# Mutations of a nanobody designed against an alphaproteobacterial aminotransferase-fold enzyme

The target is a pyridoxal phosphate-dependent enzyme of the aminotransferase class I/II fold, from Alphaproteobacteria. The site is a helical surface where small and nonpolar residues lie among acidic and other polar side chains. The binder is a nanobody (VHH), numbered sequentially along its chain rather than by an antibody scheme. All structures and binding changes described here are computed predictions, not measurements.

Target sequence: PLIRAFEKIRNHFGMNRTAQVAALAALEDQQYLAQVVDQVRASRATIAGVAKDHGLTALPSATNFVTVDMGGTGDLARAMVAALARRGVFVRMPFVAPQDRCIRVSCGTDADMAVLAEHFGAALEDARGTAQG

Starting nanobody: EVQLQASGGGLVQPGGSLRLSCAASGITGKILSSSWYRQAPGKQREVVATIYSSGFKTYQDSVEGRFTISRDMAKNTVYLQMNSLKPEDTAVYFCNALIKDGGVQTYWGQGTQVTVSS

In silico complex, binder last:
């Protein structure tokens, strides 16, 4: 009975050392991927929340970026891209015609999100001033 | 040199409340954000709440509605009000600050133990 139990345990873990190391590495990769997924989810929530806090709409997303509707013309979106860029925040415009009034904000690190949250309001004020003038 | 001092942990019954404090000293730059993290035994450290320099706040889903992050700018102190505590909130809680002073650096406080048990 003891020998049988030992063989059952060994057969369950009957991998050689190379396979055991590979299995541990794969498990560590899964934990890392889970952390990245959580960071992206938190980053999406931050971007959407910052936009909403300033009266803008964030489109639903399951990707590594958030599309924010600027609520105006393409001129406003372009002014916002420029205003954010002057503050070190780099975003893109979608290529989806005819709705060029949005910006795409990539998910990022905690530092990236802190910079976005710090500068979004001032960039928006600048962008609105430019589009009106 | 920047130092963060976390305090306010303790033993509390389920349904109870605690208020954690994180006092910052030695700051010569701008605090971009302050966060509370927690780590339960055998688990990875996870973010609980963040307050940004703009005043915008974020929360982990499991604590939203129960925990409130806030700050006192005059005291350079960040708070975490924890209400309706549950056993799963048991962890060591750490505060963290992201500070720009030439470059951007992250600073961590020492942990404070929160135990929620009957």
């Amino acid at each position: 009975p003891l020998i049988r139990a030992f063989e059952k345990i060994r057969n369950h873990f009957g991998m050689n050392r190379t396979a055991q190391v590979a299995a541990l590495a794969a498990l560590e990769d899964q934990q890392y991927l889970a952390q990245v997924v959580d960071q992206v989810r938190a980053s999406r929530a931050t971007i959407a929340g910052v936009a909403k806090d300033h009266g803008l709409t964030a489109l639903p997303s399951a990707t590594n970026f958030v599309t924010v509707d600027m609520g105006g013309t393409g001129d406003l979106a372009r002014a916002m891209v420029a205003a954010l860029a002057r503050r070190g925040v780099f975003v893109r415009m979608p290529f989806v015609a005819p709705q060029d009034r949005c910006i795409r904000v990539s998910c990022g690190t905690d530092a990236d999100m802190a910079v976005l949250a710090e500068h979004f309001g001032a960039a928006l004020e600048d962008a609105r001033g430019t589009a009106q003038g | 040199e920047v130092q963060l001092q976390a305090s306010g942990g303790g033993l509390v019954q389920p349904g109870g409340s605690l208020r954690l404090s994180c006092a910052a000293s030695g700051i010569t730059g701008k605090i971009l954000s302050s966060s509370w993290y927690r780590q339960a035994p055998g688990k990875q450290r996870e973010v609980v709440a963040t307050i940004y320099s703009s005043g915008f706040k974020t929360y982990q889903d499991s604590v939203e509605g129960r925990f409130t992050i806030s700050r006192d700018m005059a005291k350079n102190t960040v708070y975490l009000q924890m209400n309706s505590l549950k056993p799963e909130d048991t962890a060591v809680y750490f505060c963290n600050a992201l500070i720009k002073d030439g470059g951007v650096q992250t600073y961590w406080g020492q942990g404070t133990q929160v135990t929620v048990s009957s």

In the starting model, binder Y52 in CDR2 lies against target T46, M113, A114 and A117. Binder F56 covers target T46, G49, V50 and D53, and binder T58 also meets target T46. Target E118 forms a salt bridge with binder K30 and a hydrogen bond with binder S53. Binder Y37 hydrogen-bonds to target D110, and binder L98 rests on target A111.

All mutations are in the binder. Each variant is made from, and compared with, the best design so far, called the working design.

Variant 1. K100->R in CDR3 leaves predicted binding essentially unchanged. Neither lysine nor arginine makes a lasting contact with the target here, and the positive charge is conserved. The starting nanobody remains the working design.

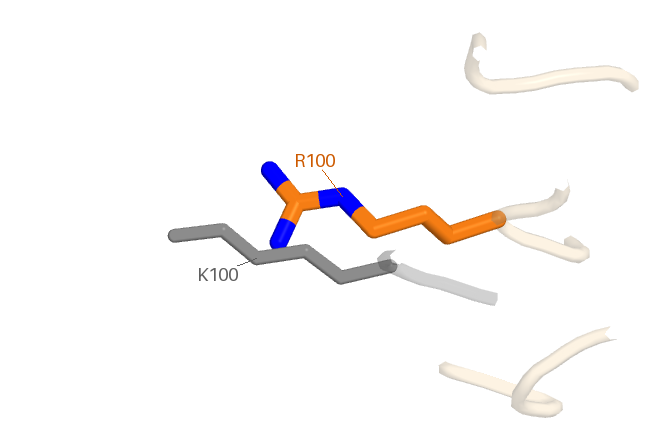
K100->R, with the old side chain gray and the new one orange; target residues, blue in close-ups, are too distant to be drawn. In every panel, a dashed line is a polar contact in that particular model; some don't hold up in repeat predictions, and the text doesn't count them.

Variant 2. L32->Y in CDR1 gives a poorer predicted binder. The leucine only grazes target A114, and with tyrosine the nanobody cannot be placed reliably on the target. The larger ring may be hard to accommodate, although so slight an original contact explains little. L32 stays.

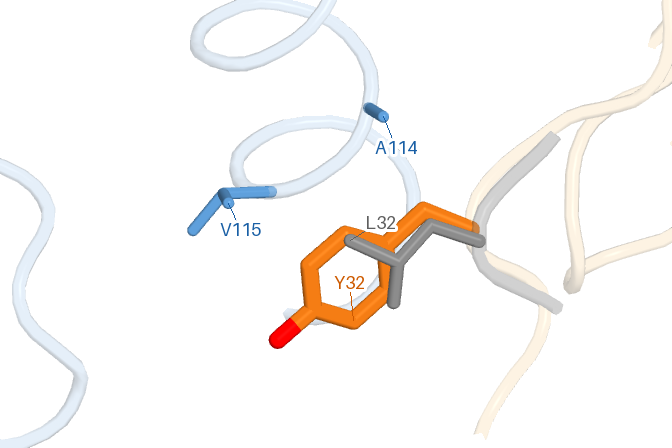
L32->Y overlaid on the working design's pose, with target A114 and V115.

Variant 3. With F56->W in CDR2, the nanobody is a poorer predicted binder. Phenylalanine lies across target T46, G49, V50 and D53, where the glycine leaves a shallow patch on the helix. Tryptophan yields no dependable model of the complex, possibly because its double ring is too large for that patch, and is not kept.

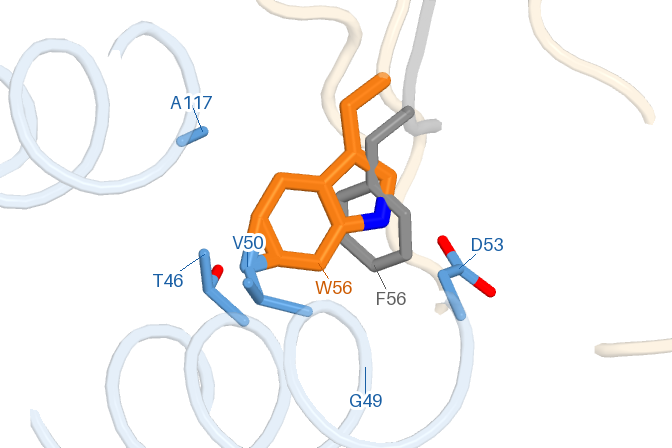
F56->W beside target T46, G49, V50, D53 and A117.

Variant 4. Y52->L in CDR2 makes a poorer predicted binder. Tyrosine spans two helical stretches of the target, touching T46 on one and M113, A114 and A117 on the other. With leucine the binding mode becomes uncertain, suggesting that a shorter aliphatic side chain cannot replace the broad ring. Y52 is retained.

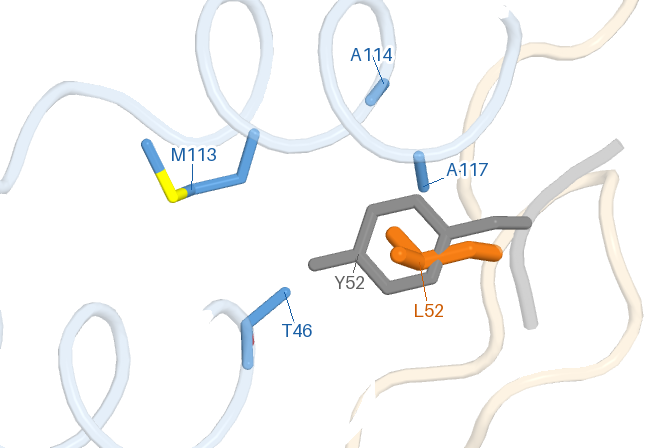
Y52->L with target T46, M113, A114 and A117.

Variant 5. L32->N in CDR1, together with Y52->N, S53->G and F56->R in CDR2, produces a poorer predicted binder. The set removes both rings that meet target T46, the hydroxyl that bonds to target E118 and the leucine near target A114. No reliable complex emerges, and the set is dropped. Lost nonpolar packing is a plausible cause, but no single mutation can be blamed.

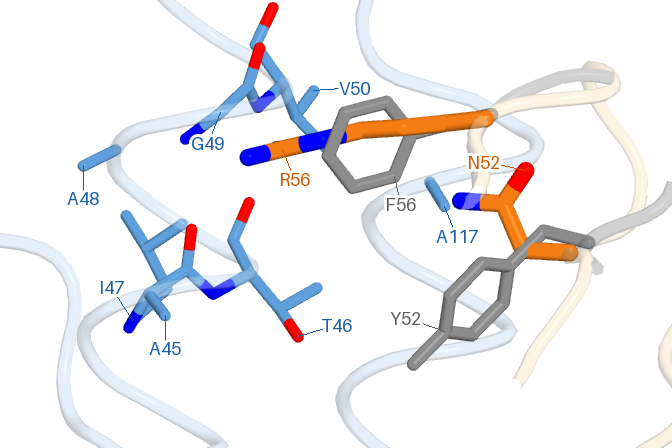
Y52->N and F56->R on the working design's pose, near target T46, G49, V50 and A117.

Variant 6. The combination of Y52->V, S53->Y and F56->V in CDR2 with L98->R in CDR3 is a poorer predicted binder. Two broad rings shrink to valines, the serine at target E118 becomes bulky, and a charge replaces the leucine on target A111. Any of these could account for the unsettled placement of the nanobody, and none is carried forward.

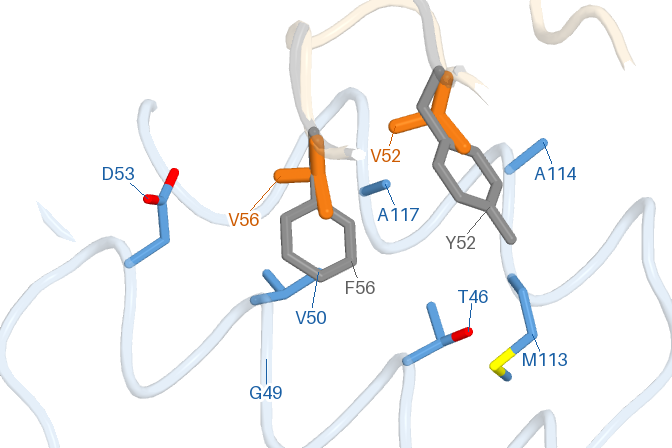
Y52->V and F56->V on the working design's pose, near target T46, G49, V50, M113 and A114.

Variant 7. L32->V in CDR1 yields a poorer predicted binder, with no well-defined complex. Leucine's light touch on target A114 does not explain this sensitivity. Since both a smaller and a larger residue fare worse, leucine may help to shape the loop, and it remains in place.

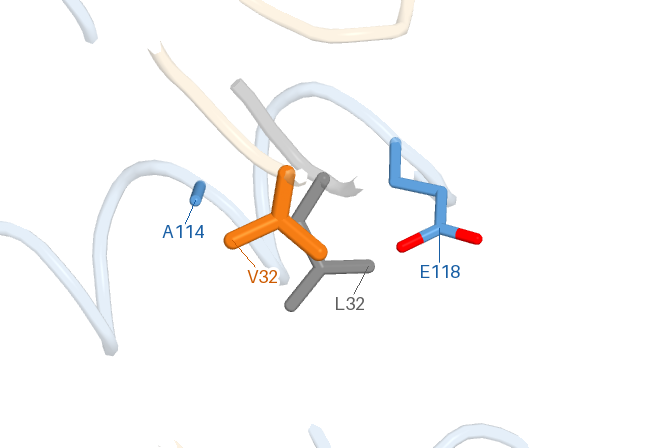
L32->V beside target A114 and E118.

Variant 8. F56->L and T58->V in CDR2, with K100->R and T106->I in CDR3, make a far better predicted binder. Binder L56 keeps the contacts with target G49 and V50 but gives up those with T46 and D53. Binder V58, with a methyl in place of threonine's hydroxyl, reaches target A45 as well as T46. Binder R100 now forms a salt bridge with target E118, while position 106 has no persistent contact before or after. Elsewhere, binder L32 settles against target A114, and framework V47 gains a backbone hydrogen bond to target D38.

These gains suggest that the nanobody seats somewhat differently. K100->R alone made no difference in variant 1, so its salt bridge appears to depend on the accompanying changes. The credit cannot be divided from this comparison, and all four mutations enter the working design.

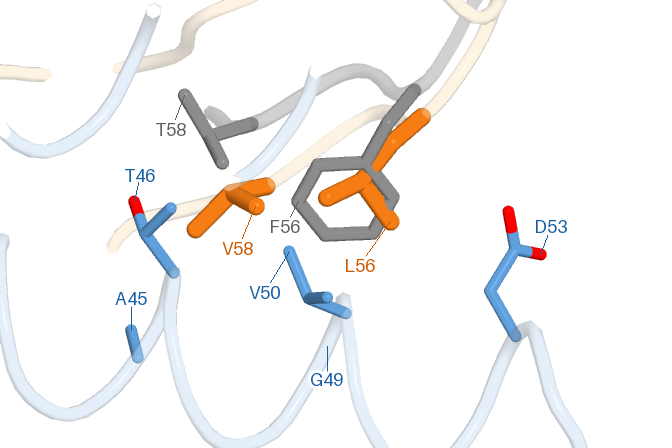
F56->L and T58->V with target A45, T46, G49, V50 and D53.

Variant 9. S54->L in CDR2 results in a far poorer predicted binder. Serine just brushes target A117, whereas the leucine variant has no trustworthy placement. There may be too little room for leucine, or the hydroxyl may matter. The mutation is discarded.

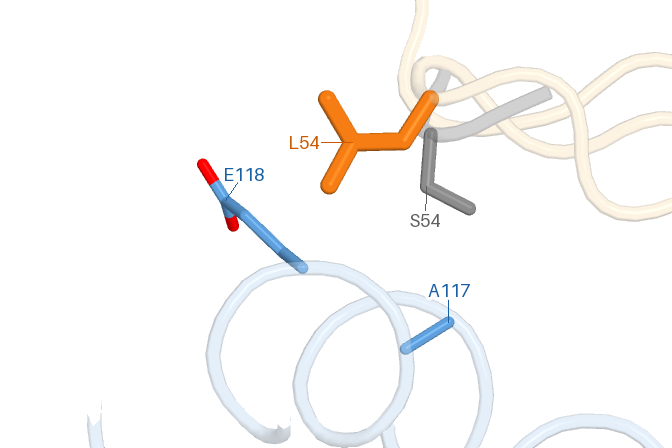
S54->L overlaid on the working design's pose, with target A117 and E118.

Variant 10. After L56->E in CDR2, the design is a much poorer predicted binder, and its position on the target is unresolved. Leucine offers target G49 and V50 a nonpolar surface. Glutamate would bring a negative charge to that patch, close to target D53, which is probably unfavorable on both counts. L56 stays.

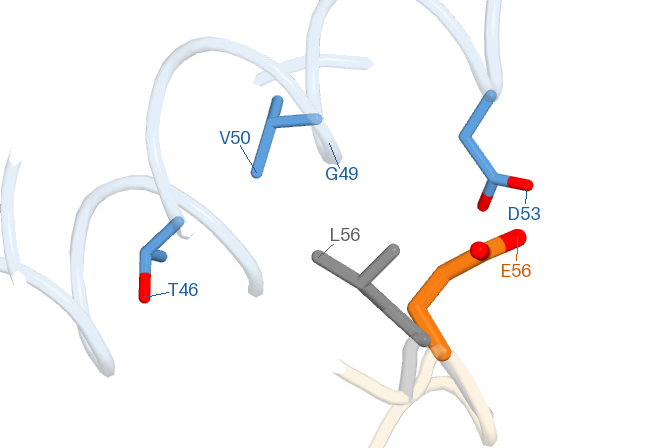
L56->E on the working design's pose, beside target T46, G49, V50 and D53.

Variant 11. L32->F in CDR1, L56->A and V58->L in CDR2, and N96->R in CDR3 together give a far poorer predicted binder. The side chains on target A114 and on target A45 and T46 grow, while the one on target G49 and V50 shrinks. A charge also appears at a position that had no stable contact. Disturbed packing seems likely, but the complex is uncertain and the effects cannot be separated. The working design is unchanged.

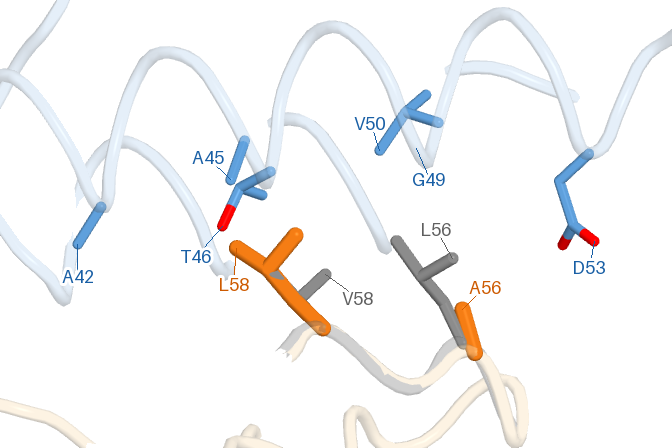
L56->A and V58->L on the working design's pose, near target A42, A45, T46, G49 and V50.

Variant 12. A nanobody carrying T28->I and S33->K in CDR1, V58->T in CDR2 and R100->K in CDR3 is a far poorer predicted binder, without a dependable binding mode. The two reversions remove the valine on target A45 and T46 and the arginine paired with target E118. Binder S33 lies just within reach of target A114, so lysine could crowd that spot, whereas binder T28 has no consistent contact. The cause is not isolated, and the set is rejected.

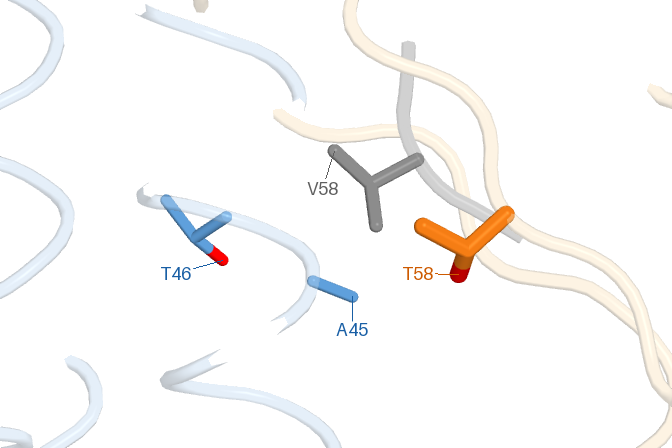
V58->T with target A45 and T46.

Variant 13. L56->F, which restores the starting residue in CDR2, makes a far poorer predicted binder. Phenylalanine covered target G49 and V50 in the starting model, yet it now leaves the complex poorly defined. This single reversion shows that leucine matters in the working design, perhaps because the rigid ring does not fit the altered seating. L56 is kept.

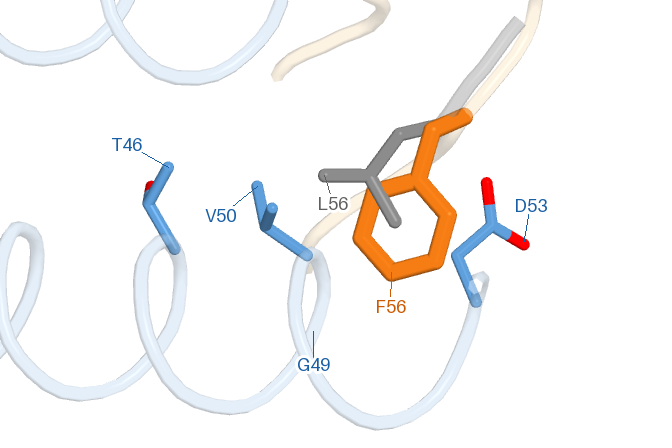
L56->F on the working design's pose, beside target T46, G49, V50 and D53.

Variant 14. S54->T in CDR2 gives a better predicted binder. Serine lightly touches target A117, and threonine lightly touches both A117 and E118, a difference too small to explain the gain fully. Unlike leucine, threonine keeps the hydroxyl and adds only a methyl group, which may fill a small gap or steady the loop. T54 joins the working design.

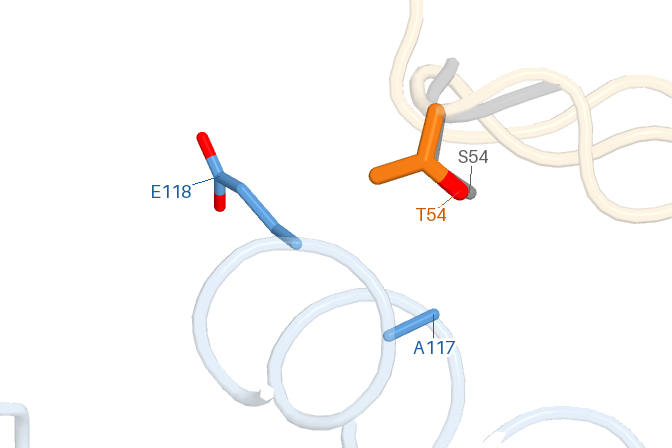
S54->T beside target A117 and E118.

Variant 15. With G102->L in CDR3, predicted binding is about the same. Neither residue engages the target consistently. Binder L56 picks up a contact with target D53, but this brings no evident benefit, and the working design keeps its glycine.

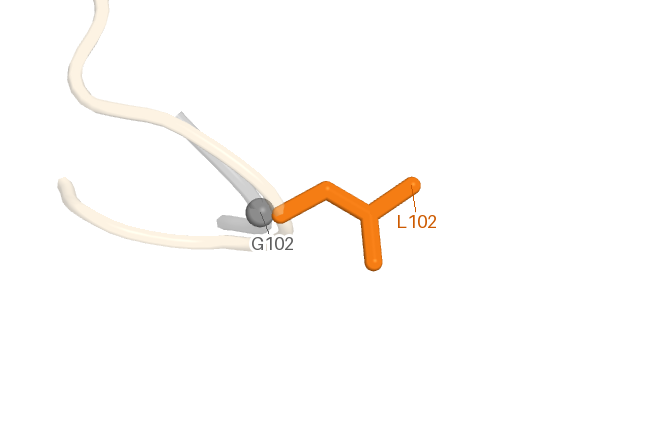
G102->L, with no target residue near enough to be drawn.

Variant 16. L98->V in CDR3 produces a better predicted binder. Leucine lies against target D110 and A111 in the working design, and valine keeps both while adding A114. In the binder framework, Y37 gains a hydrogen bond to target Q39, and V47 gains a backbone hydrogen bond to target R41 and packing against target A42. The shorter side chain may let the two surfaces approach more closely. V98 is carried forward.

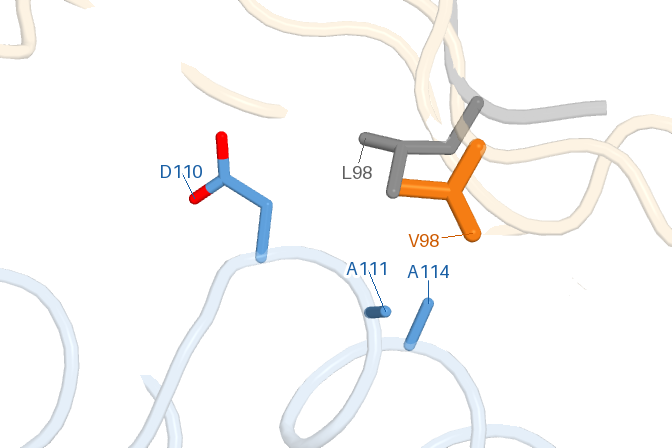
L98->V with target D110, A111 and A114.

Variant 17. V98->I in CDR3 leaves the nanobody a poorer predicted binder. Isoleucine touches the same target residues, D110, A111 and A114, but contacts are lost elsewhere. The hydrogen bonds from binder Y37 to target Q39 and from binder N96 to target D110 disappear, as does the packing of binder V104 on target V115. Both leucine and isoleucine fare worse than valine, suggesting that one extra carbon holds neighboring residues away from the target. V98 stays.

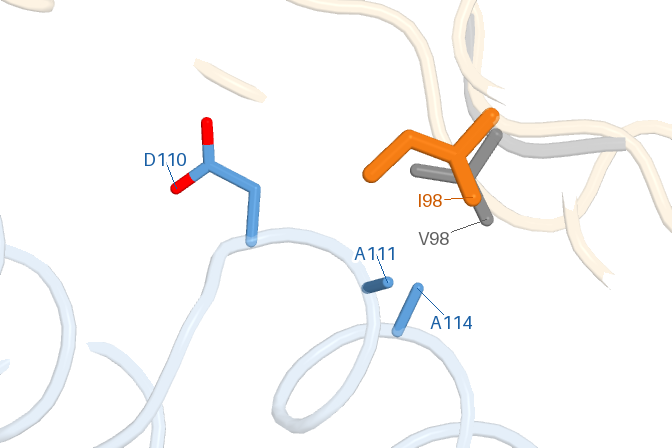
V98->I with target D110, A111 and A114.

Variant 18. S33->T in CDR1, S53->Y and L56->P in CDR2, and N96->D in CDR3 make a much poorer predicted binder, for which no reliable complex is obtained. The two serines lightly touch the target, binder S33 at D110 and A114 and binder S53 at E118, and both are enlarged. Proline replaces the leucine on target G49 and V50 and could distort the backbone. Aspartate turns a hydrogen-bond partner of target D110 into a like charge. Each change could contribute, and none is kept.

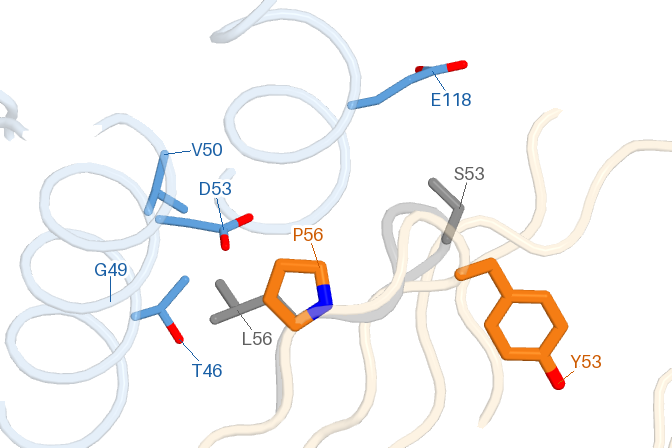
L56->P and S53->Y on the working design's pose, near target T46, G49, V50, D53 and E118.

The best design overall is variant 16, which carries S54->T, F56->L, T58->V, L98->V, K100->R and T106->I. It is a far better predicted binder than the starting nanobody, and its interface is modelled with confidence.

Final nanobody: EVQLQASGGGLVQPGGSLRLSCAASGITGKILSSSWYRQAPGKQREVVATIYSTGLKVYQDSVEGRFTISRDMAKNTVYLQMNSLKPEDTAVYFCNAVIRDGGVQIYWGQGTQVTVSS

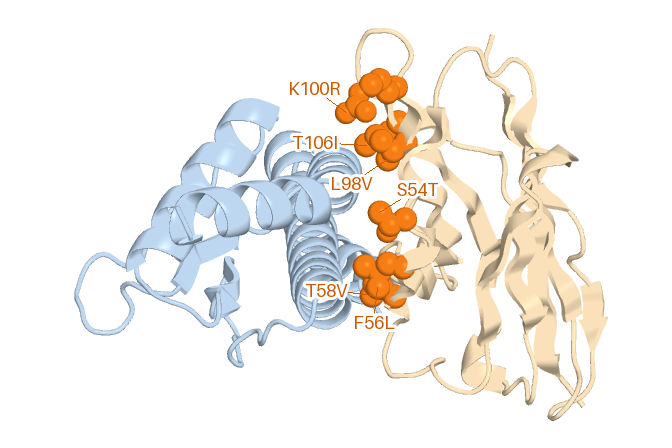
The whole final complex, with the target pale blue, the binder pale orange and the side chains that differ from the start shown as orange spheres.

The predictions favor closely sized nonpolar side chains over this target's small helical residues. In the binder, these are leucine at 56 on target G49 and V50, valine at 98 on target D110, A111 and A114, and leucine at 32 on target A114. The broad ring of binder Y52 spans target T46, M113, A114 and A117 and also hydrogen-bonds to T46. Binder V58 on target A45, and binder V104 and I106 on target A111, extend the packing, although none is tested alone. At binder position 54, a small polar threonine is preferred.

Around this core, the favored design offers positive charges and hydrogen-bond donors to the target's acids. Binder K30 and R100 pair with target E118, and binder Y37 and N96 bond to target D110. The framework also takes part, with the backbone of binder V47 bonding to target D38 and R41, though binder E46 leaves a like charge near target D38.

The predictions disfavor an aromatic or acidic residue at binder position 56, leucine at 52 or 54, tyrosine or valine at 32, and the larger leucine or isoleucine at 98. Added hydrophobic bulk is not enough on this surface, where a single carbon can change predicted binding in either direction.